# Mutating a minibinder against 6-carboxy-5,6,7,8-tetrahydropterin synthase

The target is bacterial 6-carboxy-5,6,7,8-tetrahydropterin synthase.

Target sequence: MAYRISKEFHFSASHRLDGLPQEHPCGRLHGHNYVVELELSAAADGLDGVGFVRDYGDLAPFRRWLDEEVDHRHLNDLLADRNPSAENLARWLYERWLPRFPELSSVRVSETAKTWAEYRP

Starting binder sequence: MKEEDKKFLVDYVRNSKILKEKFKDYVDEKEYEEIVEEMEKLLDEGDPLAKPYVEFFENYKKGYGDFENLDLVLEIFLFQILRKIRANQ

Backbone model:
């Protein structure tokens, strides 16, 4: 891909990772301020008529959905079929939003300022 | 949940400047107190909405977790309570 754009979004949520011992911090319920980065890509001839991969404003439905359906919630209720790790969140977000944003090339999820997980199929 | 733990959480939330600041653009003082009262009710009843947060506090008492995460977890819980109150109006 010749071009990439990205946009960051934020939400707060609680989660627990089942299958870890109670002494492990992630095995206990806790909260994070998450950062999500959507990456959209285009080939060298894939820009639209004004020169965009995708207008950043077109990502507004993702922000609204995060605010309404994910933010300040317990993630284990949302990802009931898998542990809500950063890796599983990244894939879950990617798969859910690919049909709306066909240019979506990766989703990155950070639980802390120093770490991230990326799903790039 | 023990009565003393419930009283601690309710009093902590009722008097928290940090949490009140987080809610200032969403609620007035009257509605914030309604959130606190609903939290107390949910804790008293053992409501499923409260269950994750009771679990959190039990671990917090044992020395697991930190003070900054307490405020964040309570913020998450209180916003869910606000949504519940508003859905019933």
């Amino acid at each position: 891909m010749a071009y990439r754009i990205s946009k960051e979004f934020h939400f707060s949520a609680s989660h627990r990772l089942d299958g870890l011992p109670q002494e492990h911090p992630c095995g206990r319920l806790h909260g994070h301020n998450y950062v999500v980065e959507l990456e959209l890509s285009a080939a060298a001839d894939g820009l639209d008529g004004v020169g965009f991969v995708r207008d950043y404003g077109d990502l507004a439905p993702f922000r609204r959905w995060l605010d309404e359906e994910v933010d300040h919630r317990h993630l284990n209720d949302l990802l009931a079929d898998r542990n809500p790790s950063a890796e599983n969140l990244a894939r879950w977000l990617y798969e859910r939003w690919l049909p709306r944003f066909p240019e979506l090339s990766s989703v990155r999820v950070s639980e802390t300022a120093k770490t991230w997980a990326e799903y790039r199929p | 949940m023990k009565e003393e733990d419930k009283k601690f959480l309710v009093d902590y939330v009722r008097n928290s400047k940090i949490l009140k600041e987080k809610f200032k653009d969403y609620v007035d003082e009257k509605e914030y107190e309604e959130i606190v009262e609903e939290m107390e009710k949910l804790l008293d009843e053992g409501d499923p909405l409260a269950k994750p947060y009771v679990e959190f506090f039990e671990n917090y008492k044992k020395g697991y977790g930190d003070f900054e995460n307490l405020d964040l977890v309570l913020e998450i819980f209180l916003f869910q309570i606000l949504r519940k109150i508003r859905a019933n109006q």

All structures and binding outcomes here are computed predictions, not laboratory measurements.

## Around target H72 and R16

Mutant F79Y, modelled against the target, shows essentially no change in affinity. Either ring rests against target H72, so the added hydroxyl seems to contribute little. The starting design remains the incumbent, the best design so far and the parent of the next mutant.

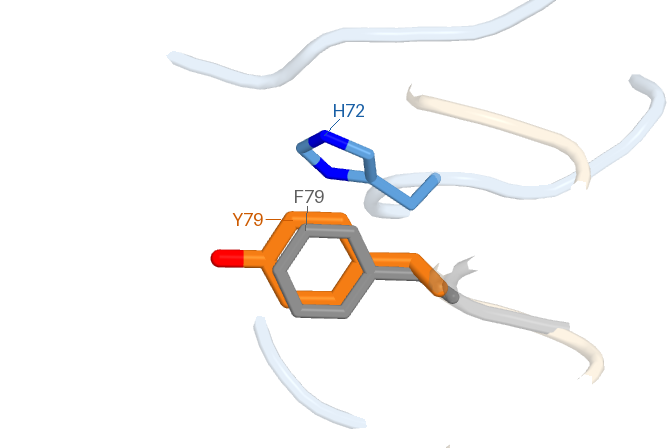
F79Y beside target H72, with the old side chain gray, the new one orange and target residues blue. Each close-up shows one of several predicted models, with close polar atoms joined by dashes; the text goes by what most predictions agree on, which may be fewer bonds.

For the P52E mutant, predicted affinity rises relative to the incumbent. Proline touches only target H74. Glutamate keeps that contact, reaches target L29 and forms a salt bridge with target R16, while binder Y53 also gains contact with L29. A longer, negatively charged side chain plausibly suits a position within reach of an arginine. P52E is carried forward.

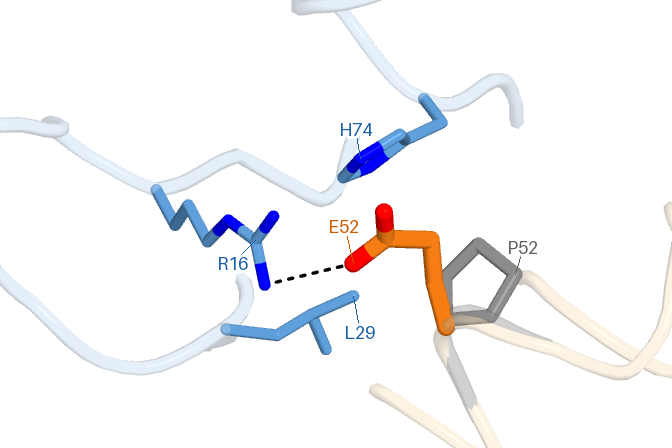
P52E with target R16, L29 and H74.

## Binder helix 5 against the target's strands and H72 loop

Set against the incumbent, L72R/F79Y is predicted to bind far more weakly. Binder L72 normally lies across target G31, H32 and N33, but the mutant cannot be placed reliably, so its contacts are unknown. Since F79Y alone was neutral earlier, suspicion falls on the long, charged arginine.

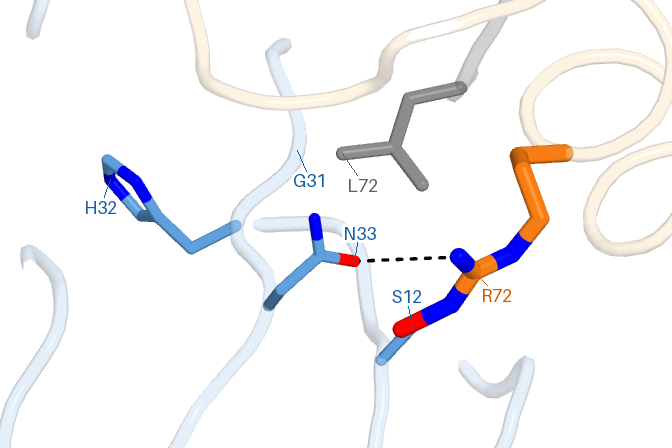
L72R with target S12, G31, H32 and N33.

If E75A is tested, it is expected to come out far behind the incumbent. The glutamate both hydrogen-bonds to target H72 and packs against it, whereas alanine hardly reaches it. Other contacts go too, including the hydrogen bond from binder Y53 to target S14, suggesting that E75 helps seat the whole binder.

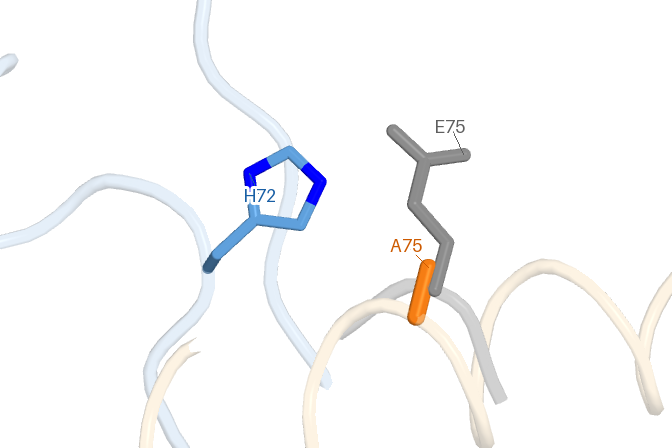
E75A beside target H72.

Consider L72A/R83L, which greatly worsens predicted binding. No dependable bound structure emerges. Alanine offers less surface to target G31, H32 and N33, and leucine cannot reproduce the hydrogen bonds from binder R83 to the backbone of target D71 and H72. Either mutation, or both, could be responsible.

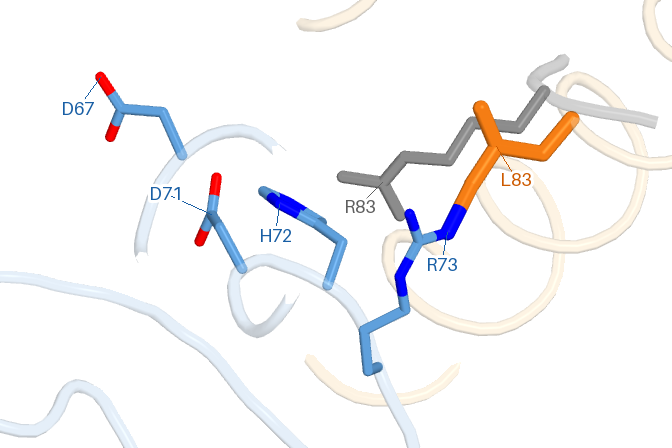
R83L with target D67, D71, H72 and R73.

## Facing target R16, R28 and G31

Mutant E55D shows about the same computed affinity as the incumbent. Aspartate, one carbon shorter, gives up the salt bridge to target R16 and finds no lasting replacement. That bridge appears dispensable, perhaps because binder E52 already pairs with the same arginine. The incumbent keeps E55.

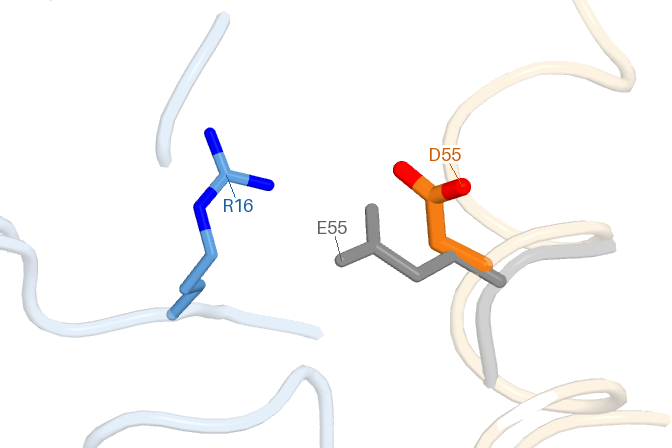
E55D beside target R16.

For N69T, predicted affinity falls sharply. Asparagine touches target H30 and hydrogen-bonds to the backbone of target G31, while threonine holds no stable contact. Although threonine is also polar, its hydroxyl probably sits too close to the binder helix to span the gap.

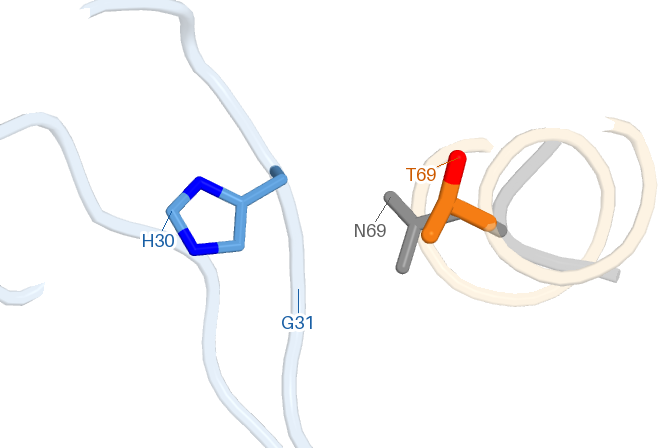
N69T with target H30 and G31.

Compared with the incumbent, N69Q is predicted to bind more tightly. Glutamine preserves the hydrogen bond to the backbone of target G31 and shifts its packing from target H30 to G31. The extra methylene may let the same amide group meet the strand more comfortably. N69Q joins P52E in the incumbent.

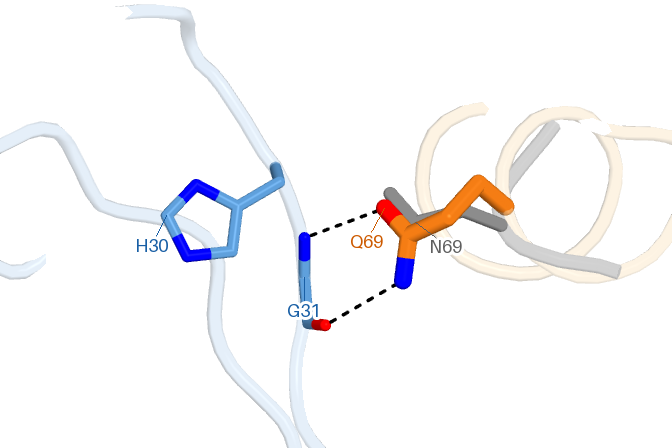
N69Q with target H30 and G31.

G46P/Y64G is expected to come out ahead of the incumbent. Both mutations lie in binder loops. Position 46 has no persistent target contact before or after, and glycine at 64 gives up the tyrosine's packing against target R28. Elsewhere, binder E52 trades packing for a hydrogen bond with target H74, and binder Y53 gains packing against target S14. Binder E55 loses its bridge to target R16, and binder N59 its packing against target R28.

These mixed changes do not clearly explain the gain. Proline restricts a backbone and glycine frees it, so the loops may settle the helices differently, but neither mutation can be credited alone. Both are carried forward.

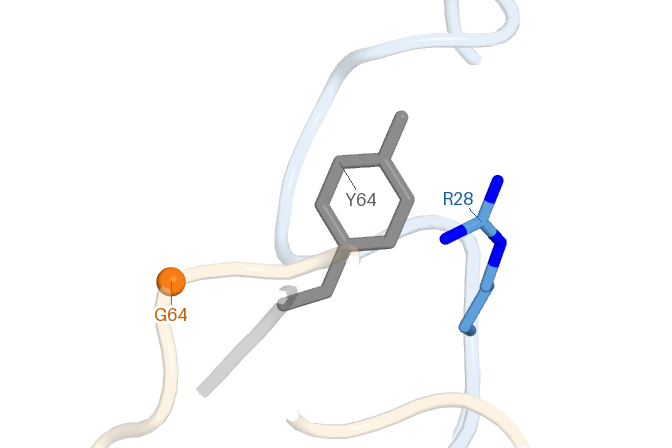
Y64G beside target R28.

## Along the target strands at S14 and N33

Consider L72Y, which makes predicted binding much worse. Tyrosine adds a hydrogen bond to target N33 but loses leucine's contact with target H32. Packing also disappears between binder Q69 and target G31, and between binder Y53 and target S14. The larger ring seems to unsettle its neighbours at a cost that one new hydrogen bond cannot repay.

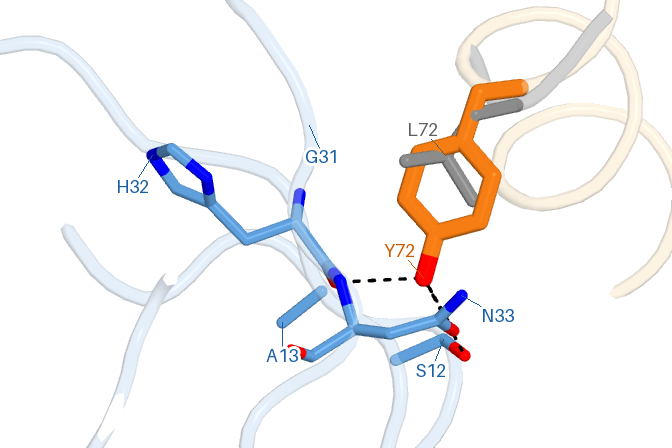
L72Y with target S12, A13, G31, H32 and N33.

Mutant I76S shows a large loss in computed affinity. Isoleucine sits against target A13, S14 and H72, linking a strand to a loop. The serine mutant has no trustworthy placement to inspect, but a small polar side chain would plausibly leave this space underfilled.

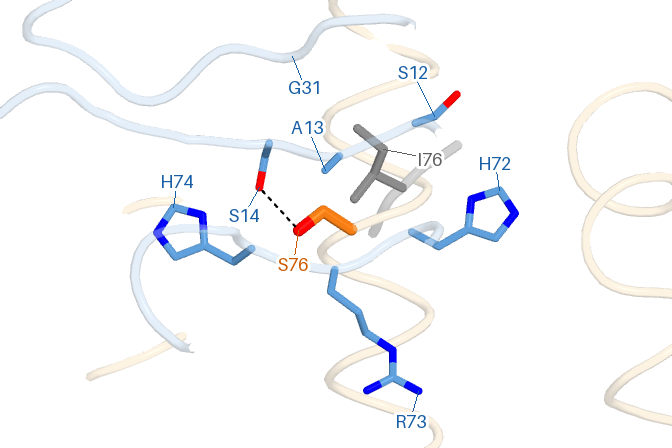
I76S with nearby target residues, including A13, S14 and H72.

For I76L/F79I, predicted affinity drops relative to the incumbent. Leucine retains the contacts with target A13, S14 and H72 and adds target S12, while isoleucine at 79 still touches target H72. Binder Q80 even gains a hydrogen bond to that histidine's backbone. The contacts do not explain the loss, though side-chain shape at either position may matter.

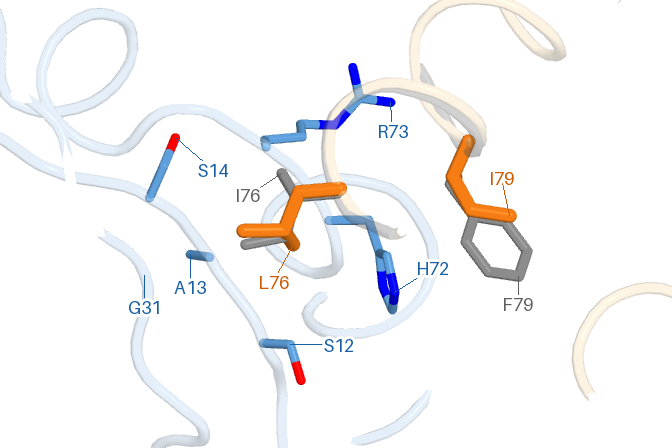
I76L/F79I with nearby target residues, including S12, A13, S14 and H72.

Next to the incumbent, Y53V is predicted to be a far weaker binder. From helix 4, the tyrosine hydrogen-bonds to target S14 and packs against both S14 and target L29. Valine only grazes L29, and binder V73 loses that residue too. New contacts from binder L49 to target H74 and binder N59 to target R28 evidently do not compensate.

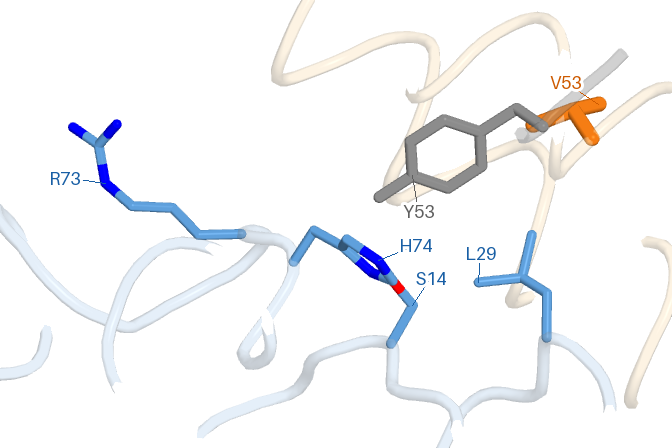
Y53V with target S14, L29, R73 and H74.

If L72T/I76N is tested, it is expected to trail the incumbent by a wide margin. Threonine keeps target G31 and H32 but loses N33. Asparagine gains a hydrogen bond to target S12 but stops packing against target S14. The effects cannot be separated, though together they suggest that this patch prefers nonpolar bulk despite its polar residues.

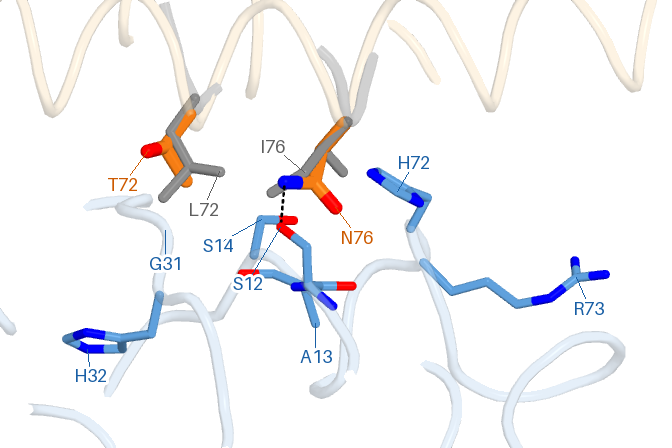
L72T/I76N with nearby target residues, including S12, S14, G31 and H32.

Consider Y53F, which sharply weakens modelled binding. Only a hydroxyl is removed, yet the ring loses its hydrogen bond and packing with target S14 and scarcely meets target L29. The hydrogen bond from binder E52 to target H74 also goes. Read alongside Y53V, this suggests that a ring is not enough and that the hydroxyl anchors it in place.

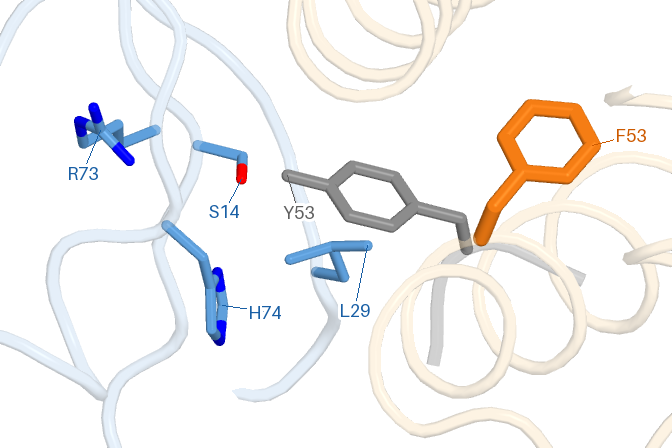
Y53F with target S14, L29, R73 and H74.

## The target backbone at G31 and D71

Mutant Q69R, modelled against the target, shows a loss in affinity. Arginine merely brushes target H30, giving up glutamine's hydrogen bond and packing at target G31. Length and hydrogen-bond donors apparently do not suffice without a suitable geometry.

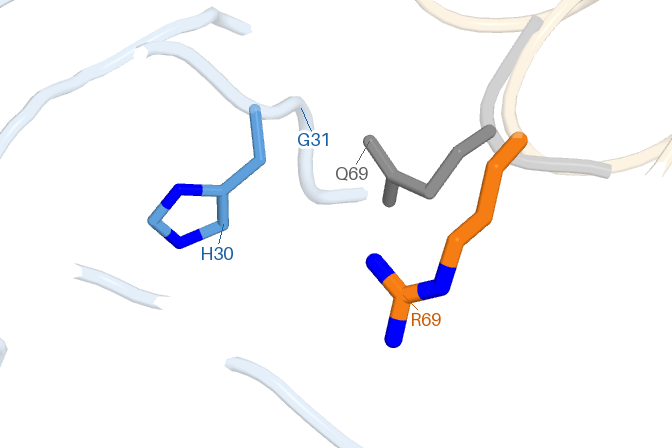
Q69R with target H30 and G31.

For Q69S/R83W, predicted affinity falls far below the incumbent's. Serine no longer holds target G31. Tryptophan still leans on target R73 but loses arginine's hydrogen bonds to the backbone of target D71 and H72. Any relief from removing a positive charge near R73 seems outweighed, although the loss cannot be assigned to one mutation.

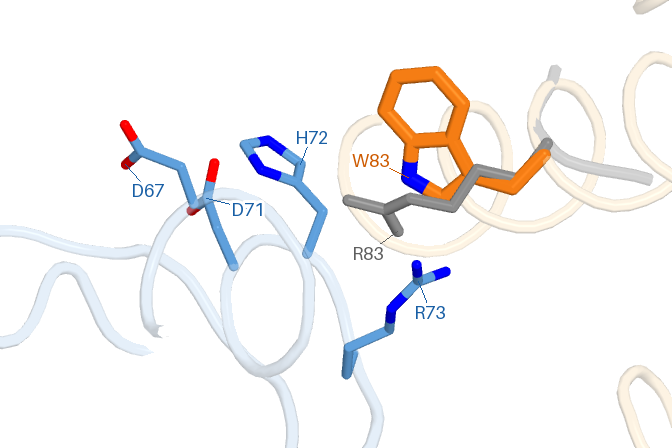
R83W with target D67, D71, H72 and R73.

Against the incumbent, the reversion Q69N is predicted to bind more weakly. Asparagine keeps the hydrogen bond to the backbone of target G31 but lacks glutamine's packing there. This agrees with N69Q and suggests that the longer amide retains its advantage after the loop mutations.

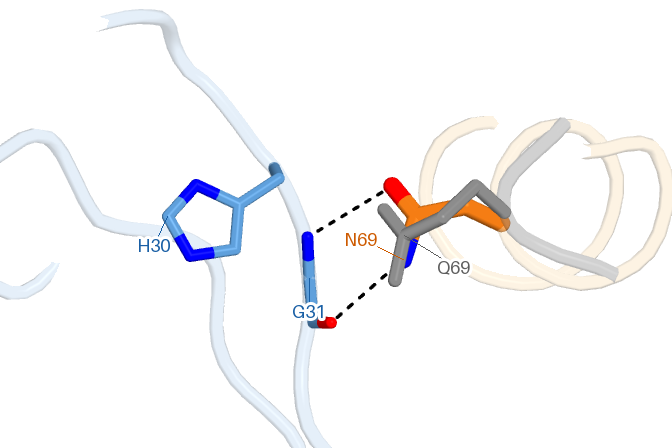
Q69N with target H30 and G31.

## The whole interface

The best design carries G46P/P52E/Y64G/N69Q. It is predicted to bind far better than the starting design, and its interface is modelled with confidence.

Final binder sequence: MKEEDKKFLVDYVRNSKILKEKFKDYVDEKEYEEIVEEMEKLLDEPDPLAKEYVEFFENYKKGGGDFEQLDLVLEIFLFQILRKIRANQ

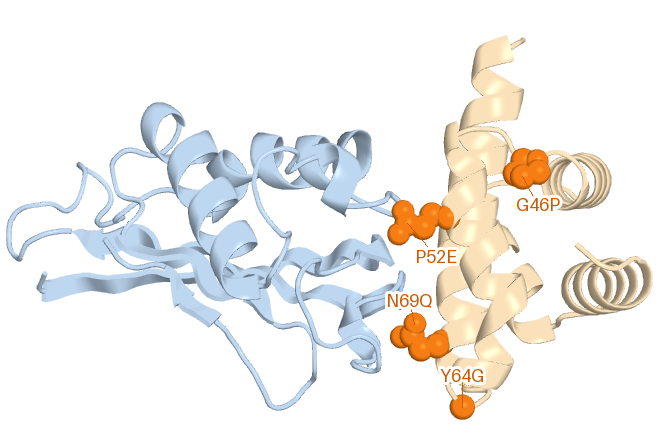
The final complex, with the target pale blue, the binder pale orange and side chains that differ from the start as orange spheres.

On binder helix 4, the predictions favor glutamate at 52 to engage target R16 and H74, and tyrosine at 53 to hydrogen-bond with target S14. The salt bridge from binder position 55 appears optional. In the binder loops, proline at 46 and glycine at 64 are favored as a pair.

On helix 5, they favor an amide at 69, preferably glutamine, to reach the backbone of target G31, and glutamate at 75 to hold target H72. Leucine at 72 and isoleucine at 76 supply nonpolar packing against the target strands, while 79 accepts phenylalanine or tyrosine. Arginine at 83 seems worth keeping for its bonds to the target backbone, though it is changed only in double mutants.

The predictions argue against removing the hydroxyl at binder position 53, trimming 75 to alanine, replacing the amide at 69, or putting bulky or polar residues at 72 and small polar ones at 76. On this surface, a new hydrogen bond is not expected to help if it costs the close packing along the strands.